Scientist: The target is a bacterial 3-hydroxyisobutyrate dehydrogenase: MSESSASEARKTRIGFVGLGAMGSRMARRLLTAGYSLTVYNRTSAKAEALQANGAAVAESPRALARGVDCIFSSLADDRAVEDVYLGPDGILAAARPGTVCIDLSTIAPSTARRLAEAARARGVAVLDAPVSGSTAQAETGKLVIFVGGDEATYRGCRPLLDVLGTSSYLGASGMGATMKLVANALLGAGMQALAEAIVLGEKAGLDRDRLLDVLSETPVVAPAHKGKLENARRGVYPVAFALSLMYKDFGLIVREAVQLSVPMPVTAAAQQLCAVAHARGRREDYSAVIGLMEDLAAAGSAGAKRESVTAAH

The starting design is a 64-residue minibinder: MSRKQKLNEEWLVIHDAAPEQIKQVFEKDPEGDMDEVLRILEGAFEALADYVAEWAEIAEEEAQ

The two are predicted to dock like this:
Amino acid sequence: MSESSASEARKTRIGFVGLGAMGSRMARRLLTAGYSLTVYNRTSAKAEALQANGAAVAESPRALARGVDCIFSSLADDRAVEDVYLGPDGILAAARPGTVCIDLSTIAPSTARRLAEAARARGVAVLDAPVSGSTAQAETGKLVIFVGGDEATYRGCRPLLDVLGTSSYLGASGMGATMKLVANALLGAGMQALAEAIVLGEKAGLDRDRLLDVLSETPVVAPAHKGKLENARRGVYPVAFALSLMYKDFGLIVREAVQLSVPMPVTAAAQQLCAVAHARGRREDYSAVIGLMEDLAAAGSAGAKRESVTAAH
Amino acid sequence: MSRKQKLNEEWLVIHDAAPEQIKQVFEKDPEGDMDEVLRILEGAFEALADYVAEWAEIAEEEAQ
């Protein structure tokens, strides 16, 4: 990046709403890139951490919108996005014509379209720009960003999006949200398929540790799933992508499929198994469905009894 | 409302009810009655199979 591009990027006043695990890291990247940053978070502790690094803190999304040119949002669900944009203290209550919003949240495509329509009535552009990647990619600017909305608006936002990762323009409003649901259908249904395959091998008498080692060397285990096999070996599933979030995303996927008349029986079944794992009350990664399937098949507990399972002749 | 839309709505009611029933199993007993969980899952999967079969019947009739 040339000095000229970096200098121009610093003139844009940026708002950032939603400072969860992903949002705080993305906001920090923008701040470190030299942008003027104003932040808002429902709970103030995370905003105060960024304030110590030079960010301004707004008291509400409405107040934030008054002072910025471009607003990012990274929020947990459709309701949070609707509240932040459309509520009485929301962004659209005070955003000036010409403001550009970039919503990084995973939401229904219909919600993204409604947001863009409501914003357009006020001269405000909204891009639906959900991301793929973990907190590590967020921290290092290596997210994959799926963008829907006005193409000229997207092109104008490229310098900002490049700070966070690599973006792809997918079409009109809602197409970014749609691409995220497509990707997460593979992620979630693929994890359930992997869980079933592991248990099949265990019940057929394959040594669990050997099975997991050989599987991780094959090209059929997606890169996103490979790290989960080491956790499964240890019988623990520390959160990188929570069961509750995968369950929520399954709900978005199934409802979108229904609206588009796409029967997705594999994904629908995977959502039900995810619901069982989620209801068990442990705060676990979505890959904990491996342990669930082991329990359902009586193949052994999650990792603790693998030696007794290998007694099969 | 189209036949597909009506089918979708009826199926979604059953599909969405199963997670709530499962949640209630664990609210009654944190260990969870897995026989009851399996019974709920079996009901949900039967409804899914019926949904797909009815979808296929509608698609064949519309193609004629």

How does it sit?

Colleague: Its two helices lie across a mostly helical patch of the target, whose residues here are all numbered above 200. On binder helix 1, N8, W11 and L12 gather around V254 and V258, D16 forms a salt bridge with R255, and H15 hydrogen-bonds to Q271 and Q272. P19 meets Y247, I22 meets V276, and F26 rests against A279 and R280. Helix 2 adds a hydrophobic stripe, from M34 on L296 to W55 on P263. All structures and binding effects here are computed predictions, not measurements.

Scientist: With that as the reference, what does N8→Q do?

Colleague: It is predicted to leave binding about the same. Like asparagine, glutamine lies against V258 and hydrogen-bonds to its backbone, so either amide seems to serve. The reference keeps N8.

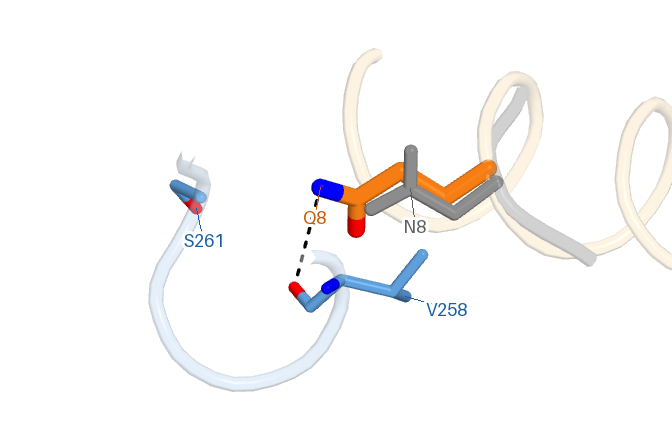
Binder edit N8→Q near target V258 and S261, with the old side chain gray, the new one orange and target residues blue. Throughout, dashed lines are the polar contacts of just the one model drawn; the discussion ignores those that don't recur across predictions.

Scientist: What about K23→E + L48→M + Y51→S?

Colleague: Predicted binding weakens sharply, and the design has no reliable placement. In the reference, L48 nestles against P265 and A268, while K23 grazes A279 and Y51 grazes V258. Flexible methionine may fill leucine's space less well, but the three edits cannot be separated.

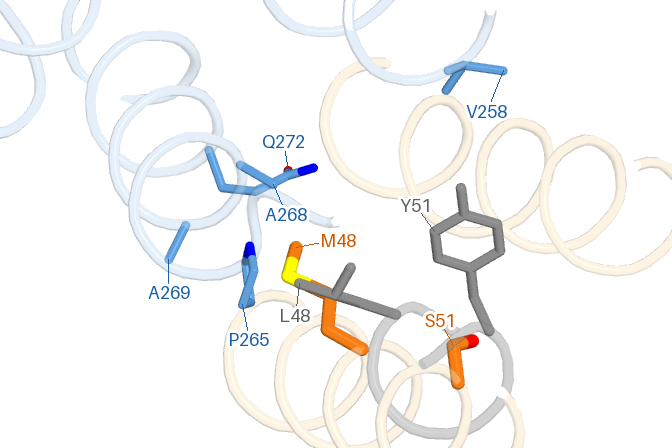
Binder edits L48→M + Y51→S with target V258, P265 and A268.

Scientist: And H15→Y?

Colleague: That is predicted to be very harmful. H15 sits against A268 and hydrogen-bonds to both Q271 and Q272, whereas with tyrosine the binder's position becomes uncertain. The longer ring probably cannot fit while preserving those bonds.

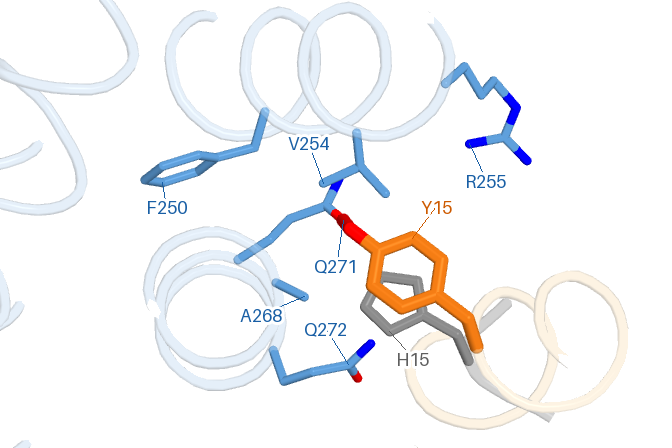
Binder edit H15→Y among target V254, A268, Q271 and Q272.

Scientist: How does P19→F fare?

Colleague: Binding is expected to be far weaker. Compact proline fits against Y247, Q272 and A275, and no dependable arrangement emerges with phenylalanine. A rigid aromatic ring may be too bulky there.

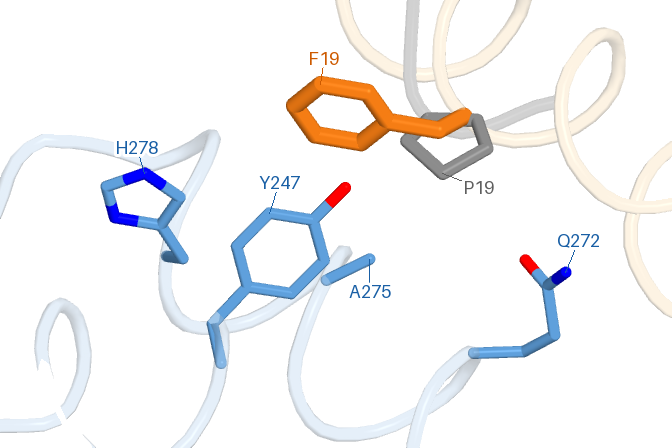
Binder edit P19→F beside target Y247, Q272 and A275.

Scientist: What happens with K4→L + F26→Y?

Colleague: The pair is predicted to strengthen binding, and this design becomes the reference. K4 has no lasting contact, while L4 brushes S261. Y26 keeps the ring against A279 and R280, adding a hydroxyl that may suit this partly polar spot. Elsewhere, binder A44 now meets Q272, and W55 reaches V262. Neither edit can take the credit alone.

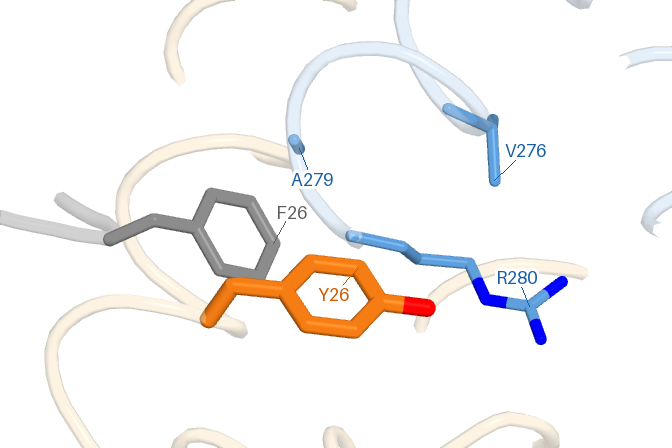
Binder edit F26→Y with target V276, A279 and R280.

Scientist: From there, what about K23→E + Y26→K?

Colleague: Modelled binding drops steeply, leaving no clear docking position. K23 only skims A279, whereas Y26 covers A279 and R280. Trading that ring for a positive charge beside arginine is a plausible cause, though K23→E may contribute.

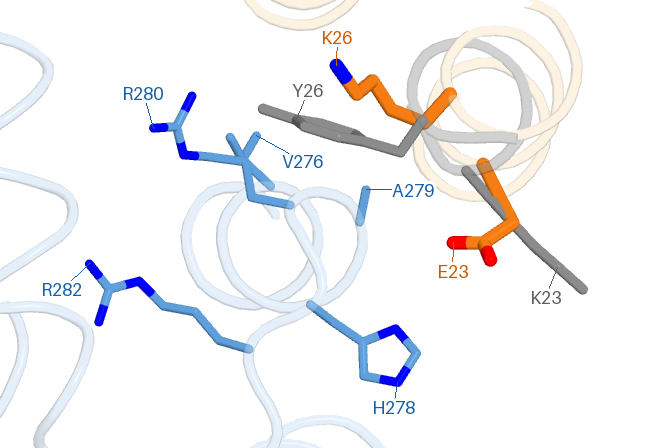
Binder edits K23→E + Y26→K near target A279, R280 and R282.

Scientist: And N8→Q + L12→N?

Colleague: Together they are predicted to weaken binding greatly. N8 and L12 both lean on V258, and the edited binder cannot be placed with confidence. Since N8→Q alone looks harmless in the starting design, suspicion falls on putting polar asparagine where leucine covers a valine.

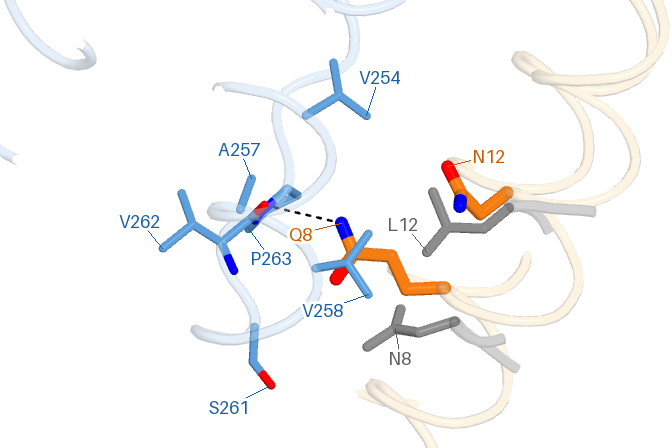
Binder edits N8→Q + L12→N around target V254, V258 and S261.

Scientist: What does A18→S do?

Colleague: It is predicted to be harmful. Alanine's faint contact with Q272 becomes a hydrogen bond from serine. That bond may not repay the cost of taking the hydroxyl out of water, or serine's lower preference for helices.

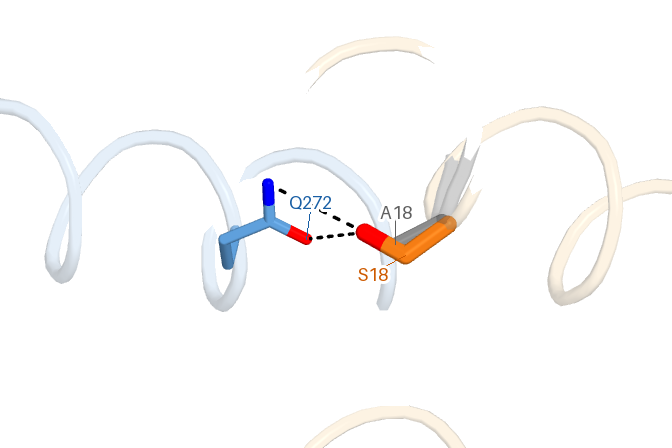
Binder edit A18→S next to target Q272.

Scientist: How about W55→F?

Colleague: This edit is predicted to be helpful, and it joins the reference. Phenylalanine retains the contacts with S261 and P263 but gives up V262, while binder H15 gains packing against Q271. The smaller ring may settle more easily against this target loop.

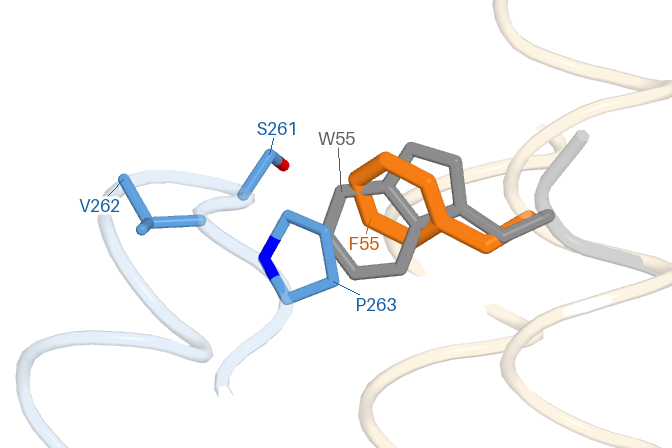
Binder edit W55→F against target S261, V262 and P263.

Scientist: And A18→S on this reference?

Colleague: Here it is predicted to weaken binding severely. A18 again just grazes Q272, but the serine design has no trustworthy placement. The contacts do not explain the larger penalty.

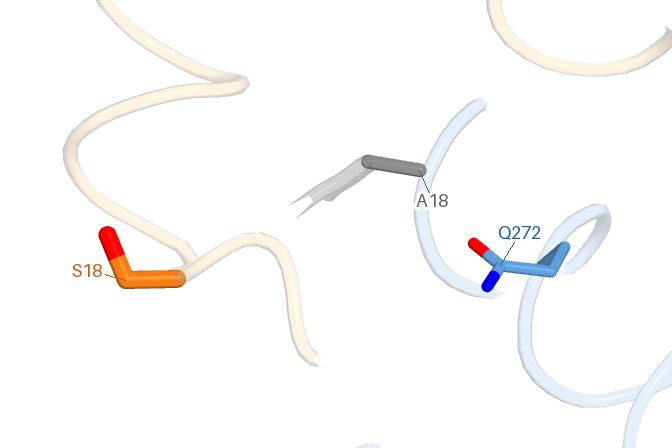
Binder edit A18→S near target Q272, with the variant laid onto the earlier design's pose.

Scientist: What comes of N8→Q + A18→S + E57→Q?

Colleague: Much weaker binding is predicted, with the binder's position unresolved. In this reference, N8 hydrogen-bonds to S261 as well as the V258 backbone, A18 lightly meets Q272, and E57 has no steady target partner. A18→S could account for the loss by itself, so this says little about the other edits.

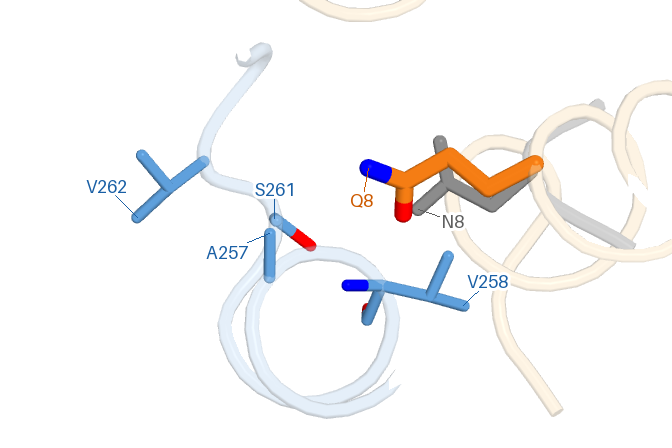
Binder edit N8→Q beside target V258 and S261.

Scientist: And K28→R?

Colleague: It is predicted to be harmless, with no real gain, so K28 stays. Neither side chain engages the target consistently, and both carry a positive charge.

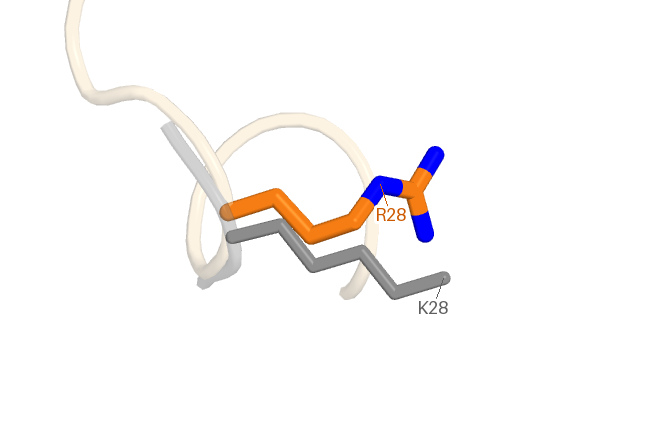
Binder edit K28→R, with no target residue close enough to draw.

Scientist: What about L4→H + I22→T + Y26→D?

Colleague: The combination is predicted to be very harmful. H4 brushes S261 just as leucine does. I22's packing against V276 dwindles to glancing contacts from threonine, and binder L41 loses V276 too. D26 replaces the ring's packing with a salt bridge to R280, while binder M34 gains R280 and F45 gains L273. Those additions apparently cannot make up for the lost hydrophobic cover.

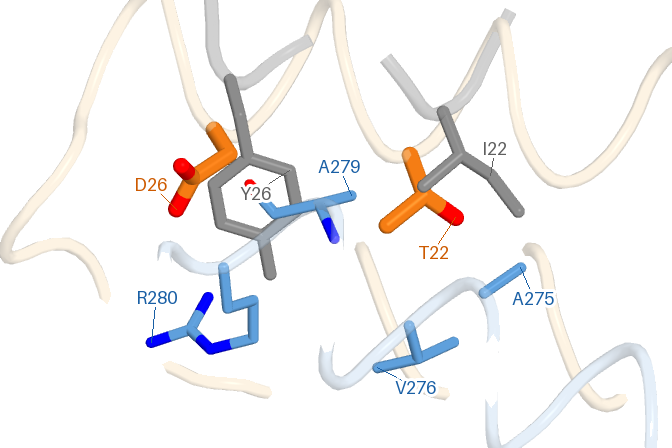
Binder edits I22→T + Y26→D with target V276, A279 and R280.

Scientist: How does L4→Y + P19→H turn out?

Colleague: Predicted binding falls a long way. Position 4 still only skims S261. H19 keeps proline's neighbors, adds Q271 and hydrogen-bonds to Y247 and Q272. Meanwhile, binder H15 loses its packing on Q271, and L48 picks up A269. Two histidines a helical turn apart may compete for room, although Y4 cannot be ruled out.

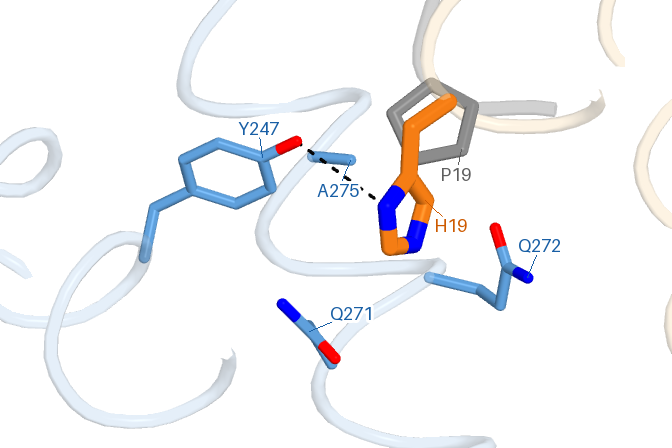
Binder edit P19→H among target Y247, Q271, Q272 and A275.

Scientist: What does A44→Y do?

Colleague: It is predicted to weaken binding. Either residue rests on Q272, but with tyrosine, binder W11 loses V254, V258 and A268, while H15 gains V254. The bulk on helix 2 seems to shift how helix 1 sits.

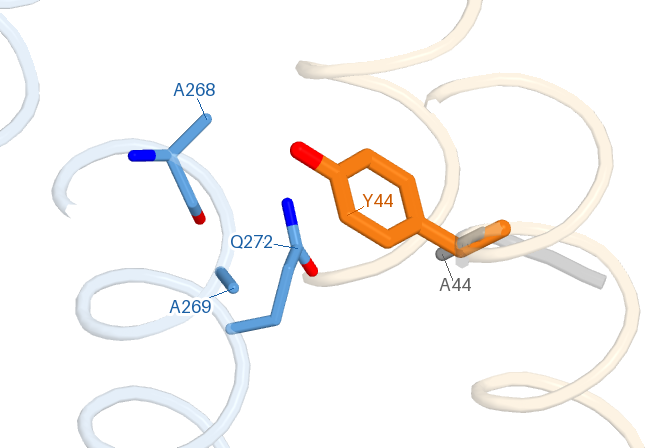
Binder edit A44→Y near target A268, A269 and Q272.

Scientist: And H15→N + A18→S + P19→L?

Colleague: These are predicted to strengthen binding, and all three enter the reference. N15 gives up histidine's packing but still hydrogen-bonds to Q271 and Q272, and S18 adds a bond to Q272. L19 lies against Y247, Q271 and Q272, leaving A275 to binder I22, while L12 regains contact with V258. Smaller asparagine may make room for leucine. Since serine alone is predicted to be harmful, its effect may depend on these neighbors, or they may simply outweigh it.

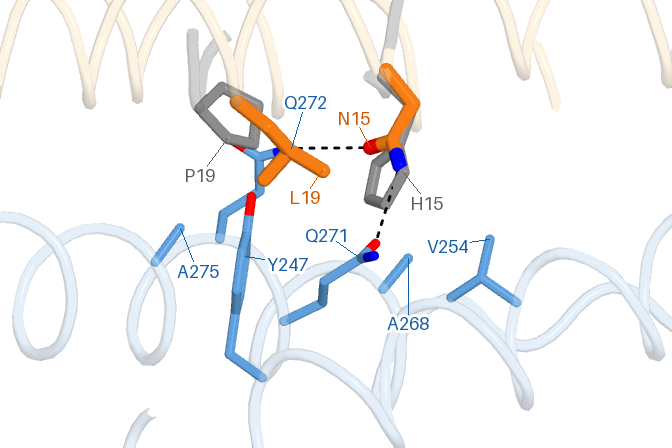
Binder edits H15→N + P19→L with target Y247, Q271 and Q272.

Scientist: What about Q5→N?

Colleague: Predicted binding hardly changes, so the reference keeps Q5. Glutamine has no stable contact and asparagine only brushes S261, which suggests a peripheral position.

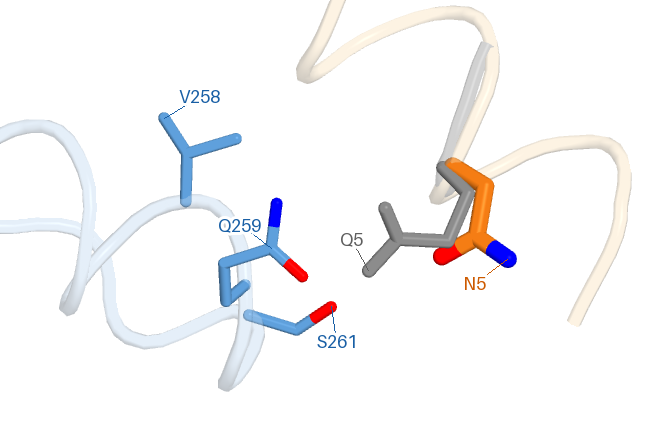
Binder edit Q5→N near target V258, Q259 and S261.

Scientist: Which design is best overall?

Colleague: The one carrying K4→L + H15→N + A18→S + P19→L + F26→Y + W55→F. It is predicted to bind far more strongly than the start, with a confidently modelled interface.

Its sequence is: MSRLQKLNEEWLVINDASLEQIKQVYEKDPEGDMDEVLRILEGAFEALADYVAEFAEIAEEEAQ

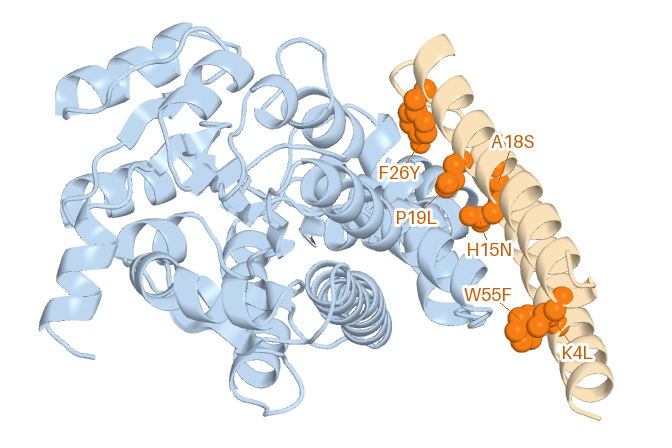
The whole final complex, with the target pale blue, the binder pale orange and side chains that differ from the start as orange spheres.

Scientist: So what does this target want from a binder?

Colleague: The predictions favor a compact polar center surrounded by hydrophobic packing. At the center, target Q271 and Q272 take hydrogen bonds from histidine or asparagine at binder position 15, with N15, S18 and L19 doing best as a set. Toward one end, the favored binder has an amide at 8, W11 and L12 around V258, D16 paired with R255, and phenylalanine at 55 against the loop. Toward the other, it has I22 on V276 and an aromatic ring at 26 over A279 and R280. Helix 2 retains its nonpolar stripe of M34, V37, L38, L41, F45, L48 and V52, though none of these is tested alone.

The predictions disfavor tyrosine at 15 or 44, phenylalanine at 19, and serine at 18 by itself. Combinations that put histidine at 19, or polar or charged replacements for the packing of L12, I22 or Y26, also fare poorly. An added hydrogen bond or salt bridge is no guarantee of stronger predicted binding, especially when nearby packing is lost.